The site on this LuxR family transcriptional regulator from Oryzicola mucosus poses a mixed chemical problem. It is a largely helical surface rich in methionine, leucine and other nonpolar side chains, interspersed with polar and charged ones. A binder has to cover the oily parts without stranding the groups that need water or a partner.

Target sequence: MRFLTALAPYGLRDLLITGLPSGPRRQWQSEIICLGWPEEWYQRYLEQDHFAADPCAAQCRSSILPFRWSDLSLADLTPRQRLVMSEATEFNMHDGVCVPIHAPFRVPAVVTLAGDRLDVGKRELLHIEMMAQCVFRTICQLEGYDLMNPTPMLSPREREILQWSSAGKSAEDTGCILGITKKTVEYHLRNSRMKLETINTVHTVVEAIRQKEILP

Starting design, a 68-residue minibinder: MFEVELEMTRFEKDGIEYALVKIIATDSDGESLTKYLEFRVESTPENPRYSIFLKDEDGNKVYELKVN

The two are predicted to dock like this:
């Protein structure tokens, strides 16, 4: 049984910590770090593919600031996005707090907390943010992930080559630019595909950007 | 996958209110790590400020941040 009594004063109950992959057919389930949702909501969320339309996930990919779910403007949400929010209420998840997490060499992530009736103002958001960051840092330490000296998945040469690929350069052109053979470039592209579990160069470039291995 | 426990205890020291948050993370192998986050819940008498401390399992201060 998880023991989250620190959240009770804020009206918060359910915790989820998860990576936020994007794009078609991304497998969100492999990015879940800590699952504290009611089982029936988790199954509904999967069944309905709510991750693809979740407005909280979209906001967290582009923002570093914590927010309450109710801070999202309903006028800016599509009916499909509103459906995600309305179905959560069937499980007493009427509002929540999202703390976006952006760490080097990792996909964007979130510490998200849900409850029925929140007692969270600006001061409480700061406290929640600090708790969420400390939770995330503690997990990173258990994983052996060093936030001060993060280890990228790709080698420096792999990242350099993918950066040129993202600029529209062929393997041959990239080889000319870097002073190496086309075969050497292709070797690094293959290794990058294997490390990022992708099937072609376009897919690899997109995934490298998502994991912050390269810049867009 | 990880499991997380969060527990808050409030206390007063020299007329100032504090909150201590105990964080326990446990991995799928059953290995765990405990951290403490200590912060002031209320402002100081003269200058409303926040003090935030990260502490290890033994209660040693590892980091301090003062926030206005």
């Amino acid at each position: 049984m998880r023991f989250l009594t620190a959240l009770a004063p804020y009206g918060l109950r359910d915790l989820l910590i998860t990576g936020l992959p994007s794009g078609p057919r991304r497998q969100w389930q492999s990015e879940i770090i800590c699952l504290g949702w009611p089982e029936e909501w988790y199954q509904r969320y999967l069944e309905q593919d709510h991750f693809a339309a979740d407005p909280c996930a979209a906001q967290c990919r582009s923002s570093i600031l914590p927010f309450r779910w109710s801070d999202l403007s309903l006028a800016d949400l599509t009916p499909r996005q509103r459906l995600v929010m309305s179905e959560a209420t069937e499980f007493n998840m009427h509002d929540g707090v999202c703390v976006p997490i952006h760490a080097p060499f990792r996909v964007p992530a979130v510490v998200t907390l849900a409850g029925d009736r929140l007692d969270v103002g600006k001061r409480e958001l700061l406290h929640i943010e600090m708790m969420a960051q400390c939770v995330f840092r503690t997990i990173c330490q258990l994983e052996g992930y060093d936030l001060m000296n993060p280890t990228p998945m790709l080698s420096p040469r792999e990242r350099e080559i993918l950066q040129w690929s993202s600029a529209g350069k062929s393997a041959e052109d990239t080889g000319c630019i870097l002073g190496i053979t086309k075969k050497t470039v292709e070797y690094h592209l293959r290794n990058s595909r294997m490390k990022l579990e992708t099937i072609n160069t376009v897919h690899t470039v997109v995934e490298a950007i998502r994991q912050k291995e390269i810049l867009p | 996958m990880f499991e997380v426990e969060l527990e808050m205890t409030r206390f007063e020291k020299d007329g100032i209110e504090y909150a201590l948050v105990k964080i326990i993370a446990t991995d799928s192998d059953g290995e765990s790590l405990t951290k403490y986050l200590e912060f002031r819940v209320e402002s100081t008498p003269e200058n409303p400020r926040y003090s935030i401390f990260l502490k290890d399992e033994d209660g040693n201060k590892v980091y301090e941040l003062k926030v206005n």

All structures and outcomes here are computed rather than measured, so any effect on binding may be mistaken. Each round mutates the template, meaning the best design so far.

## Round 1: K66->E

K66->E leaves the design about as likely to bind, by the model. Neither side chain at this position in the binder's fifth strand keeps contact with the target, which probably explains why reversing the charge matters so little. The template stays.

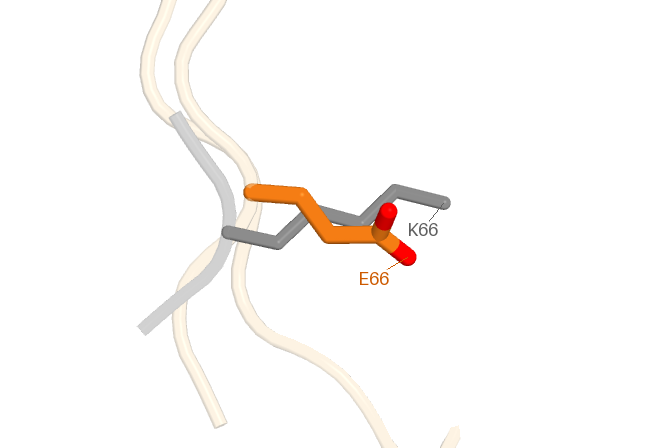
K66->E, with the old side chain in gray and the new in orange; target residues, blue in these close-ups, are too distant to be drawn. Each close-up shows one of several predicted models, with close polar atoms joined by dashes; the text follows the consensus of the predictions, so the two can differ.

## Round 2: F2->W

F2->W gives a far poorer predicted binder and is dropped. In the template, F2 sits in the binder's N-terminal loop, makes a backbone hydrogen bond with target I33, and packs against target I33, I139, L142 and E143. With tryptophan, no reliable pose emerges. The larger indole may not fit among these residues.

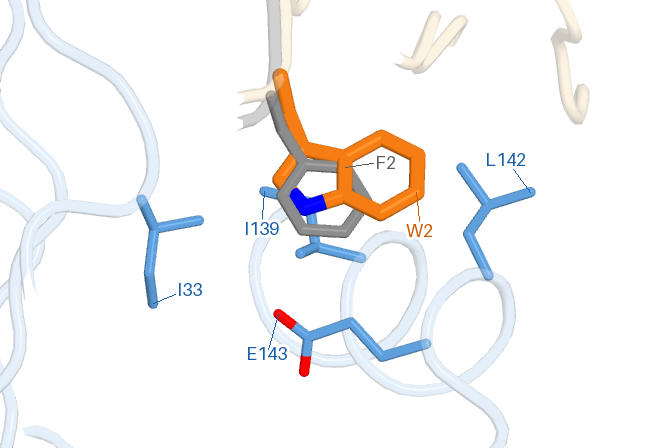
F2->W beside target I33, I139, L142 and E143.

## Round 3: E31->V

With E31->V, predicted binding is essentially unchanged. Glutamate and valine alike only graze target L142 from the binder's third strand, so the added hydrophobicity seems to find little to cover. E31 remains.

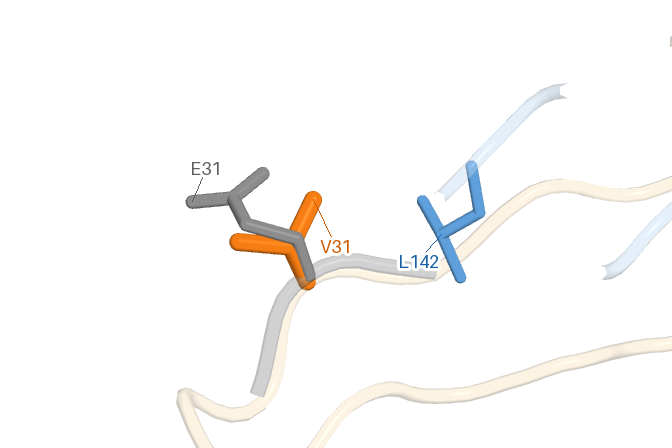
E31->V near target L142.

## Round 4: F2->W, V21->L, I52->M

Together, F2->W, V21->L and I52->M make the design much less likely to bind, by the model. In the template, V21 in the second strand rests on target M131, and I52 in the fourth on target M130. The variant has no dependable pose and is discarded. F2->W does this alone, so the other two mutations cannot be judged.

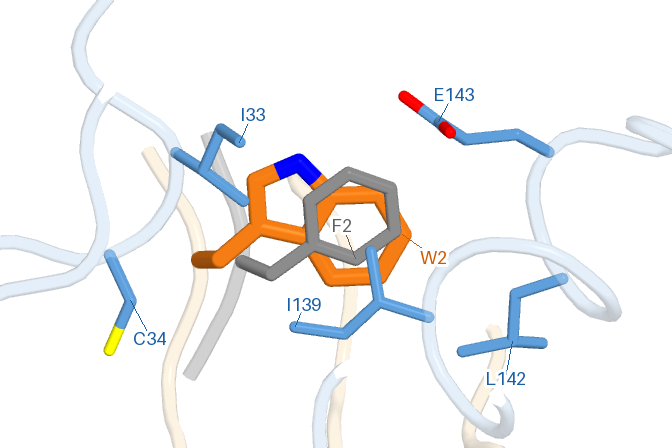
F2->W, with the variant laid onto the template's pose, among target I33, C34, I139, L142 and E143.

## Round 5: E31->K, S32->T, K35->R

The combination of E31->K, S32->T and K35->R is a better predicted binder and becomes the template. All three lie in the third strand. K31 packs on target L142, which glutamate only brushed, while T32 stays as peripheral as serine. R35 preserves the lysine's contact with target T138 and hydrogen bond to target Q141. Elsewhere, binder Y50 gains contact with target H127. Fuller coverage of the leucine may help, but no single mutation can be credited.

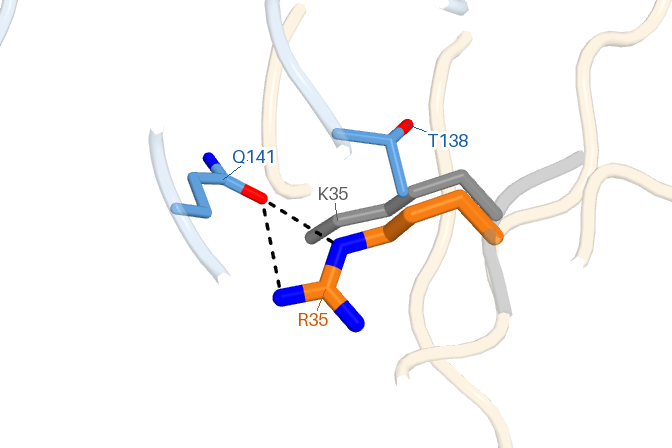
K35->R beside target T138 and Q141.

## Round 6: E5->D, L33->P, P48->A

A far poorer predicted binder results from E5->D, L33->P and P48->A, and none is kept. In the template, E5 lies against target F3, L33 against target T138, Q141 and L142, and the loop residue P48 against target R123. The variant cannot be placed with confidence. Proline, lacking a backbone NH, could disrupt the third strand, although its effect is not isolated.

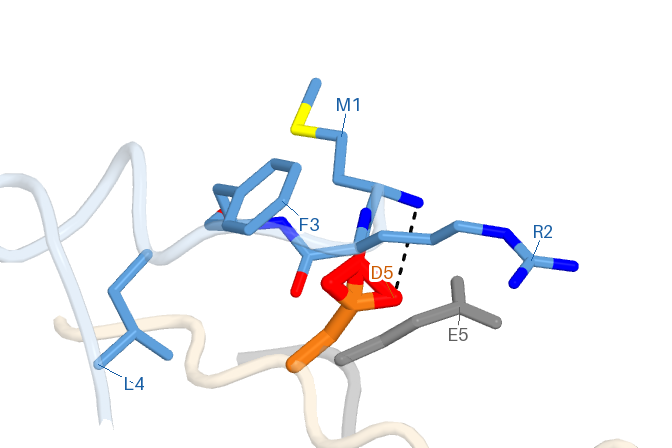
E5->D near target M1, R2, F3 and L4.

## Round 7: F2->W

On the updated template, F2->W again leaves the design far less likely to bind, by the model. The phenylalanine's contacts around target I33 and I139 give way to an uncertain pose, suggesting that the third-strand mutations do nothing to accommodate an indole. F2 stays.

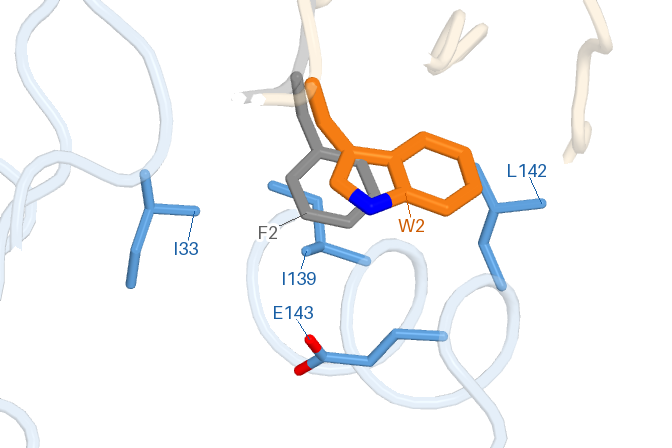
F2->W, with the variant laid onto the template's pose, beside target I33, I139, L142 and E143.

## Round 8: E7->T

E7->T yields a much better predicted binder, the new template. This first-strand position only skims target T5 and A6 before, and those two plus target F3 after. Elsewhere, binder M8 gains packing on target M131, binder P45 reaches target K122, and the backbone of binder V41 hydrogen-bonds to target H127. Some contacts lapse, including binder L37 with target C134. Threonine favors strands and may steady this one, an inference that its own slight contacts cannot confirm.

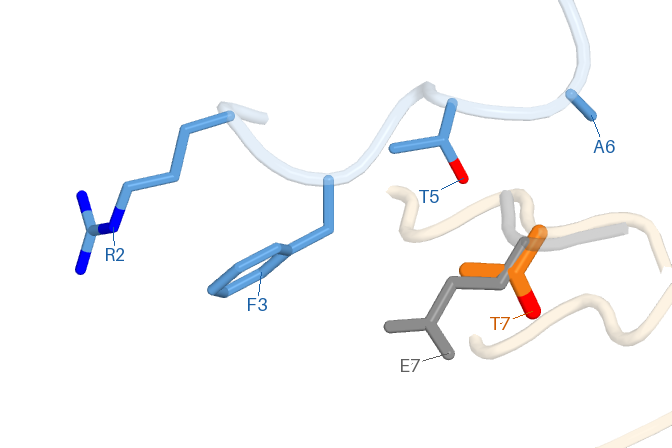
E7->T near target R2, F3, T5 and A6.

## Round 9: I23->T, T32->A, L65->F

With I23->T, T32->A and L65->F, the design is a far poorer predicted binder, so the template stands. I23, in the second strand, covers target C134, V135 and T138; threonine loses the cysteine. A32 remains marginal, and F65 gives up the leucine's faint contact with target R137. The backbone hydrogen bond from binder V41 also disappears. A hydroxyl in the nonpolar center is a plausible cause, though untested alone.

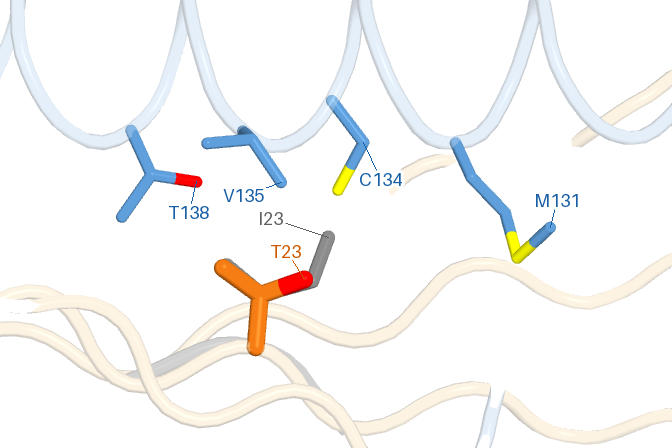
I23->T among target M131, C134, V135 and T138.

## Round 10: F2->T

F2->T makes binding less likely, by the model, and is not retained. Threonine keeps the backbone hydrogen bond with target I33 and still touches target I139, but loses the packing on target I33, L142 and E143. Taken with the tryptophan results, this suggests a space suited to something of phenylalanine's size.

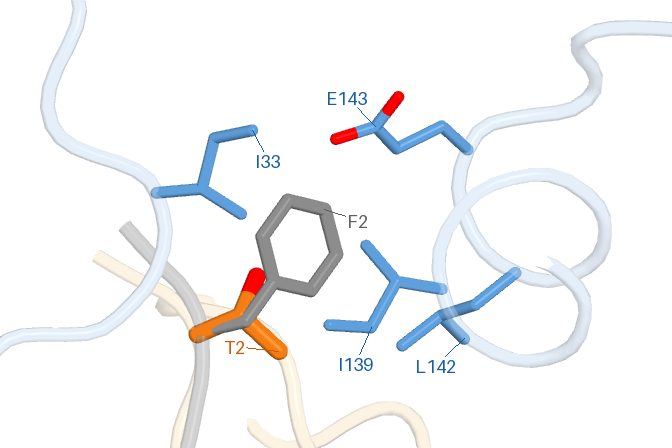
F2->T beside target I33, I139, L142 and E143.

## Round 11: E5->I

The E5->I variant is a much poorer predicted binder and is set aside. Isoleucine packs on target F3 from the first strand just as glutamate does, so the local contacts do not explain the drop. Farther away, binder P45 and E46 lose their packing and salt bridge, respectively, with target K122, which hints at a shifted pose.

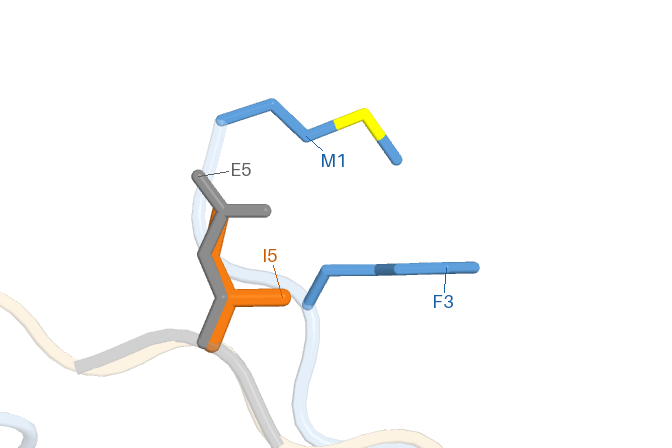
E5->I near target M1 and F3.

## Round 12: E46->M

After E46->M, the design is less likely to bind, by the model. The glutamate in this binder loop forms a salt bridge with target K122. Methionine makes no lasting target contact, and neighboring binder P45 also leaves the lysine. The missing charge pair is the likely cost, and E46 stays.

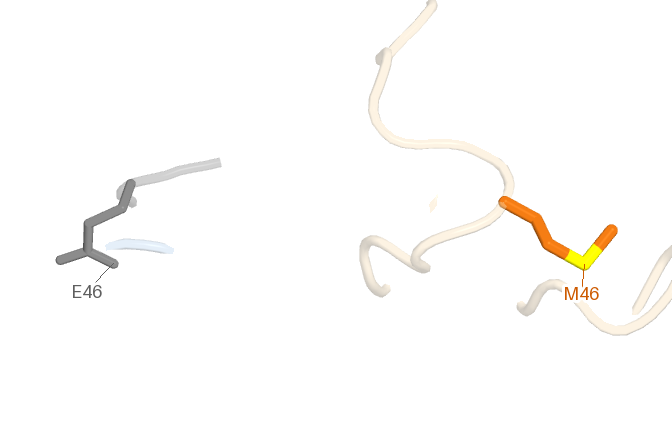
E46->M, with the old binder laid onto the new pose and no target residue close enough to draw.

## Round 13: E46->Q

E46->Q also produces a poorer predicted binder and is dropped. Glutamine has nearly the shape of glutamate and can hydrogen-bond, yet it too loses target K122, as does binder P45. The two substitutions together point to negative charge as what holds this loop against the target.

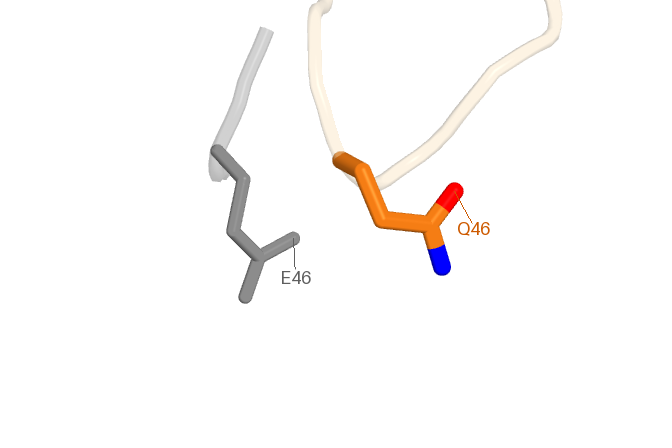
E46->Q, with the old binder laid onto the new pose and no target residue within drawing range.

## Round 14: E42->Q

By the model, E42->Q lowers the likelihood of binding, and the template is unchanged. E42, in the same binder loop, has only glancing contact with target R123, and glutamine has no steady contact. Attraction to the arginine may count even without a salt bridge.

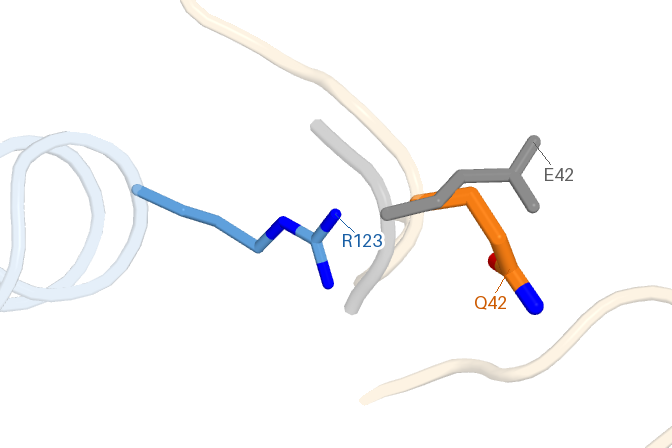
E42->Q near target R123.

## Round 15: E42->D

E42->D makes a better predicted binder, which takes over as the template. Aspartate retains the charge and the light contact with target R123. The new contacts lie elsewhere: binder A25 packs on target T138, binder R35 hydrogen-bonds to that threonine, and binder L37 regains target C134. A shorter acid may let the binder settle better, but the local contacts do not show how.

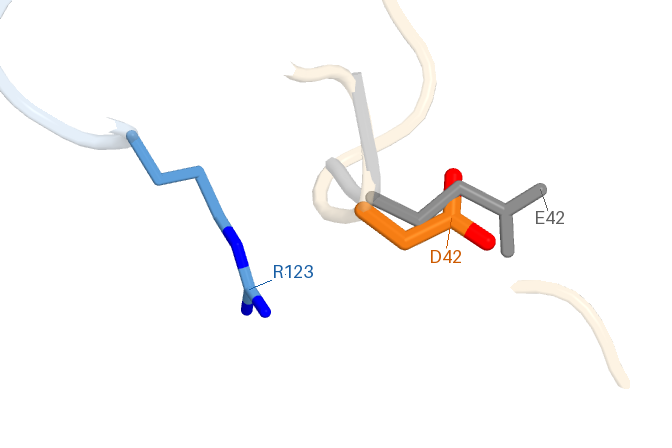
E42->D near target R123.

## Round 16: E64->D

E64->D is neither a better nor a poorer predicted binder. From the fifth strand, glutamate brushes target R137 and Q141, and aspartate only the arginine. Such a slight contact appears dispensable, and the template keeps E64.

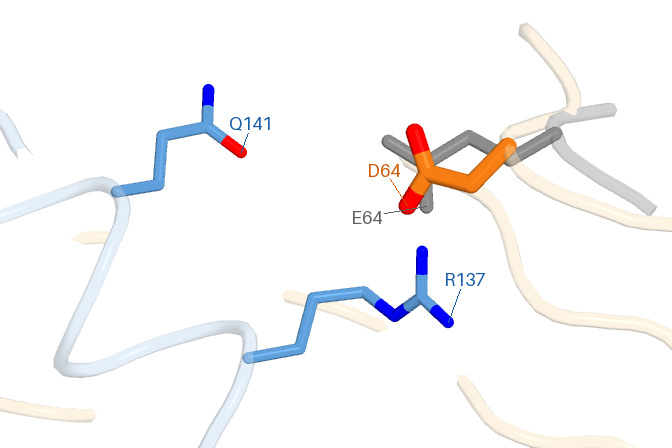
E64->D near target R137 and Q141.

## Round 17: L6->Y

With L6->Y, binding is far less likely, by the model, and the mutation is rejected. L6, in the first strand, packs on target L4, L7 and V135, and its backbone hydrogen-bonds with target F3, T5 and A6. Tyrosine instead touches target A6, M131 and V135 and bonds to the backbone of that methionine, while the original backbone bonds vanish. The bulkier ring probably pries the strand away from the target's N-terminal segment.

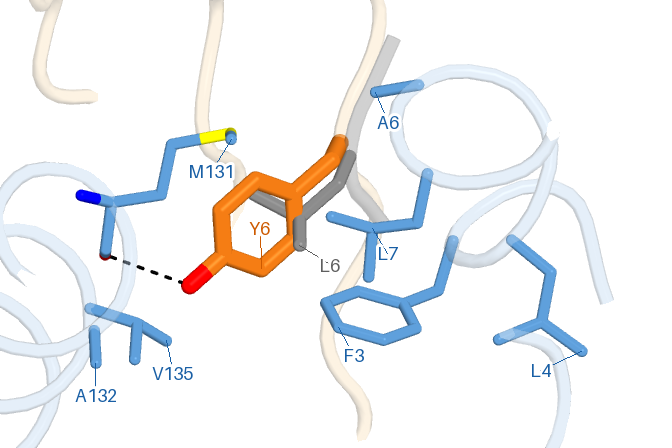
L6->Y among target F3, L4, A6, L7, M131, A132 and V135.

## The resulting design

The best design is the template from round 15, carrying E7->T, E31->K, S32->T, K35->R and E42->D. It is a far better predicted binder than the start, with a confidently modelled interface.

Final sequence: MFEVELTMTRFEKDGIEYALVKIIATDSDGKTLTRYLEFRVDSTPENPRYSIFLKDEDGNKVYELKVN

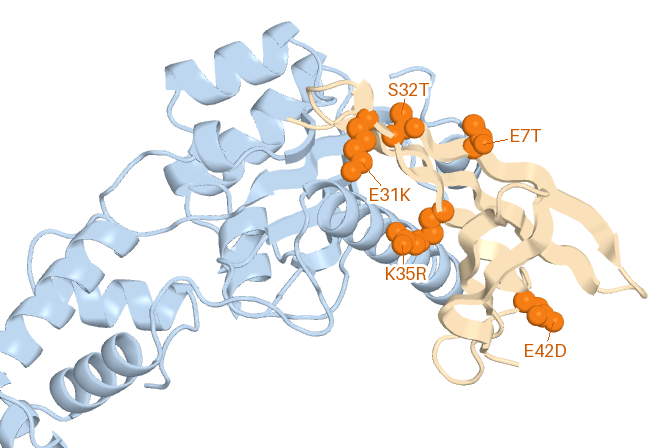
The final complex, with the target in pale blue, the binder in pale orange and the side chains that differ from the start as orange spheres.

## What the predictions favor

The predictions favor a sheet of nonpolar side chains laid over the target helix bearing M130, M131, C134, V135 and T138. Binder V4, M8, V21, I23, L33, L37, F39, Y50 and I52 supply much of that cover, although none is tested individually. Two closely fitted anchors combine packing with backbone hydrogen bonds: phenylalanine at binder position 2, against target I33, I139 and L142, and leucine at position 6, against the target's N-terminal segment.

Around this core, the model prefers an acid at binder position 46 for target K122, aspartate at 42 near target R123, threonine at 7 and glutamate at 5. K31, T32 and R35 are favored as a set, with the arginine hydrogen-bonding to target T138 and Q141. The mutations tried at binder positions 64 and 66 make little difference.

The changes to avoid, on these predictions, are enlarging either anchor, shrinking F2, neutralizing the acids at 42 and 46, and placing isoleucine at 5. Threonine at 23 and proline at 33 are also suspect, though each appears only alongside other mutations.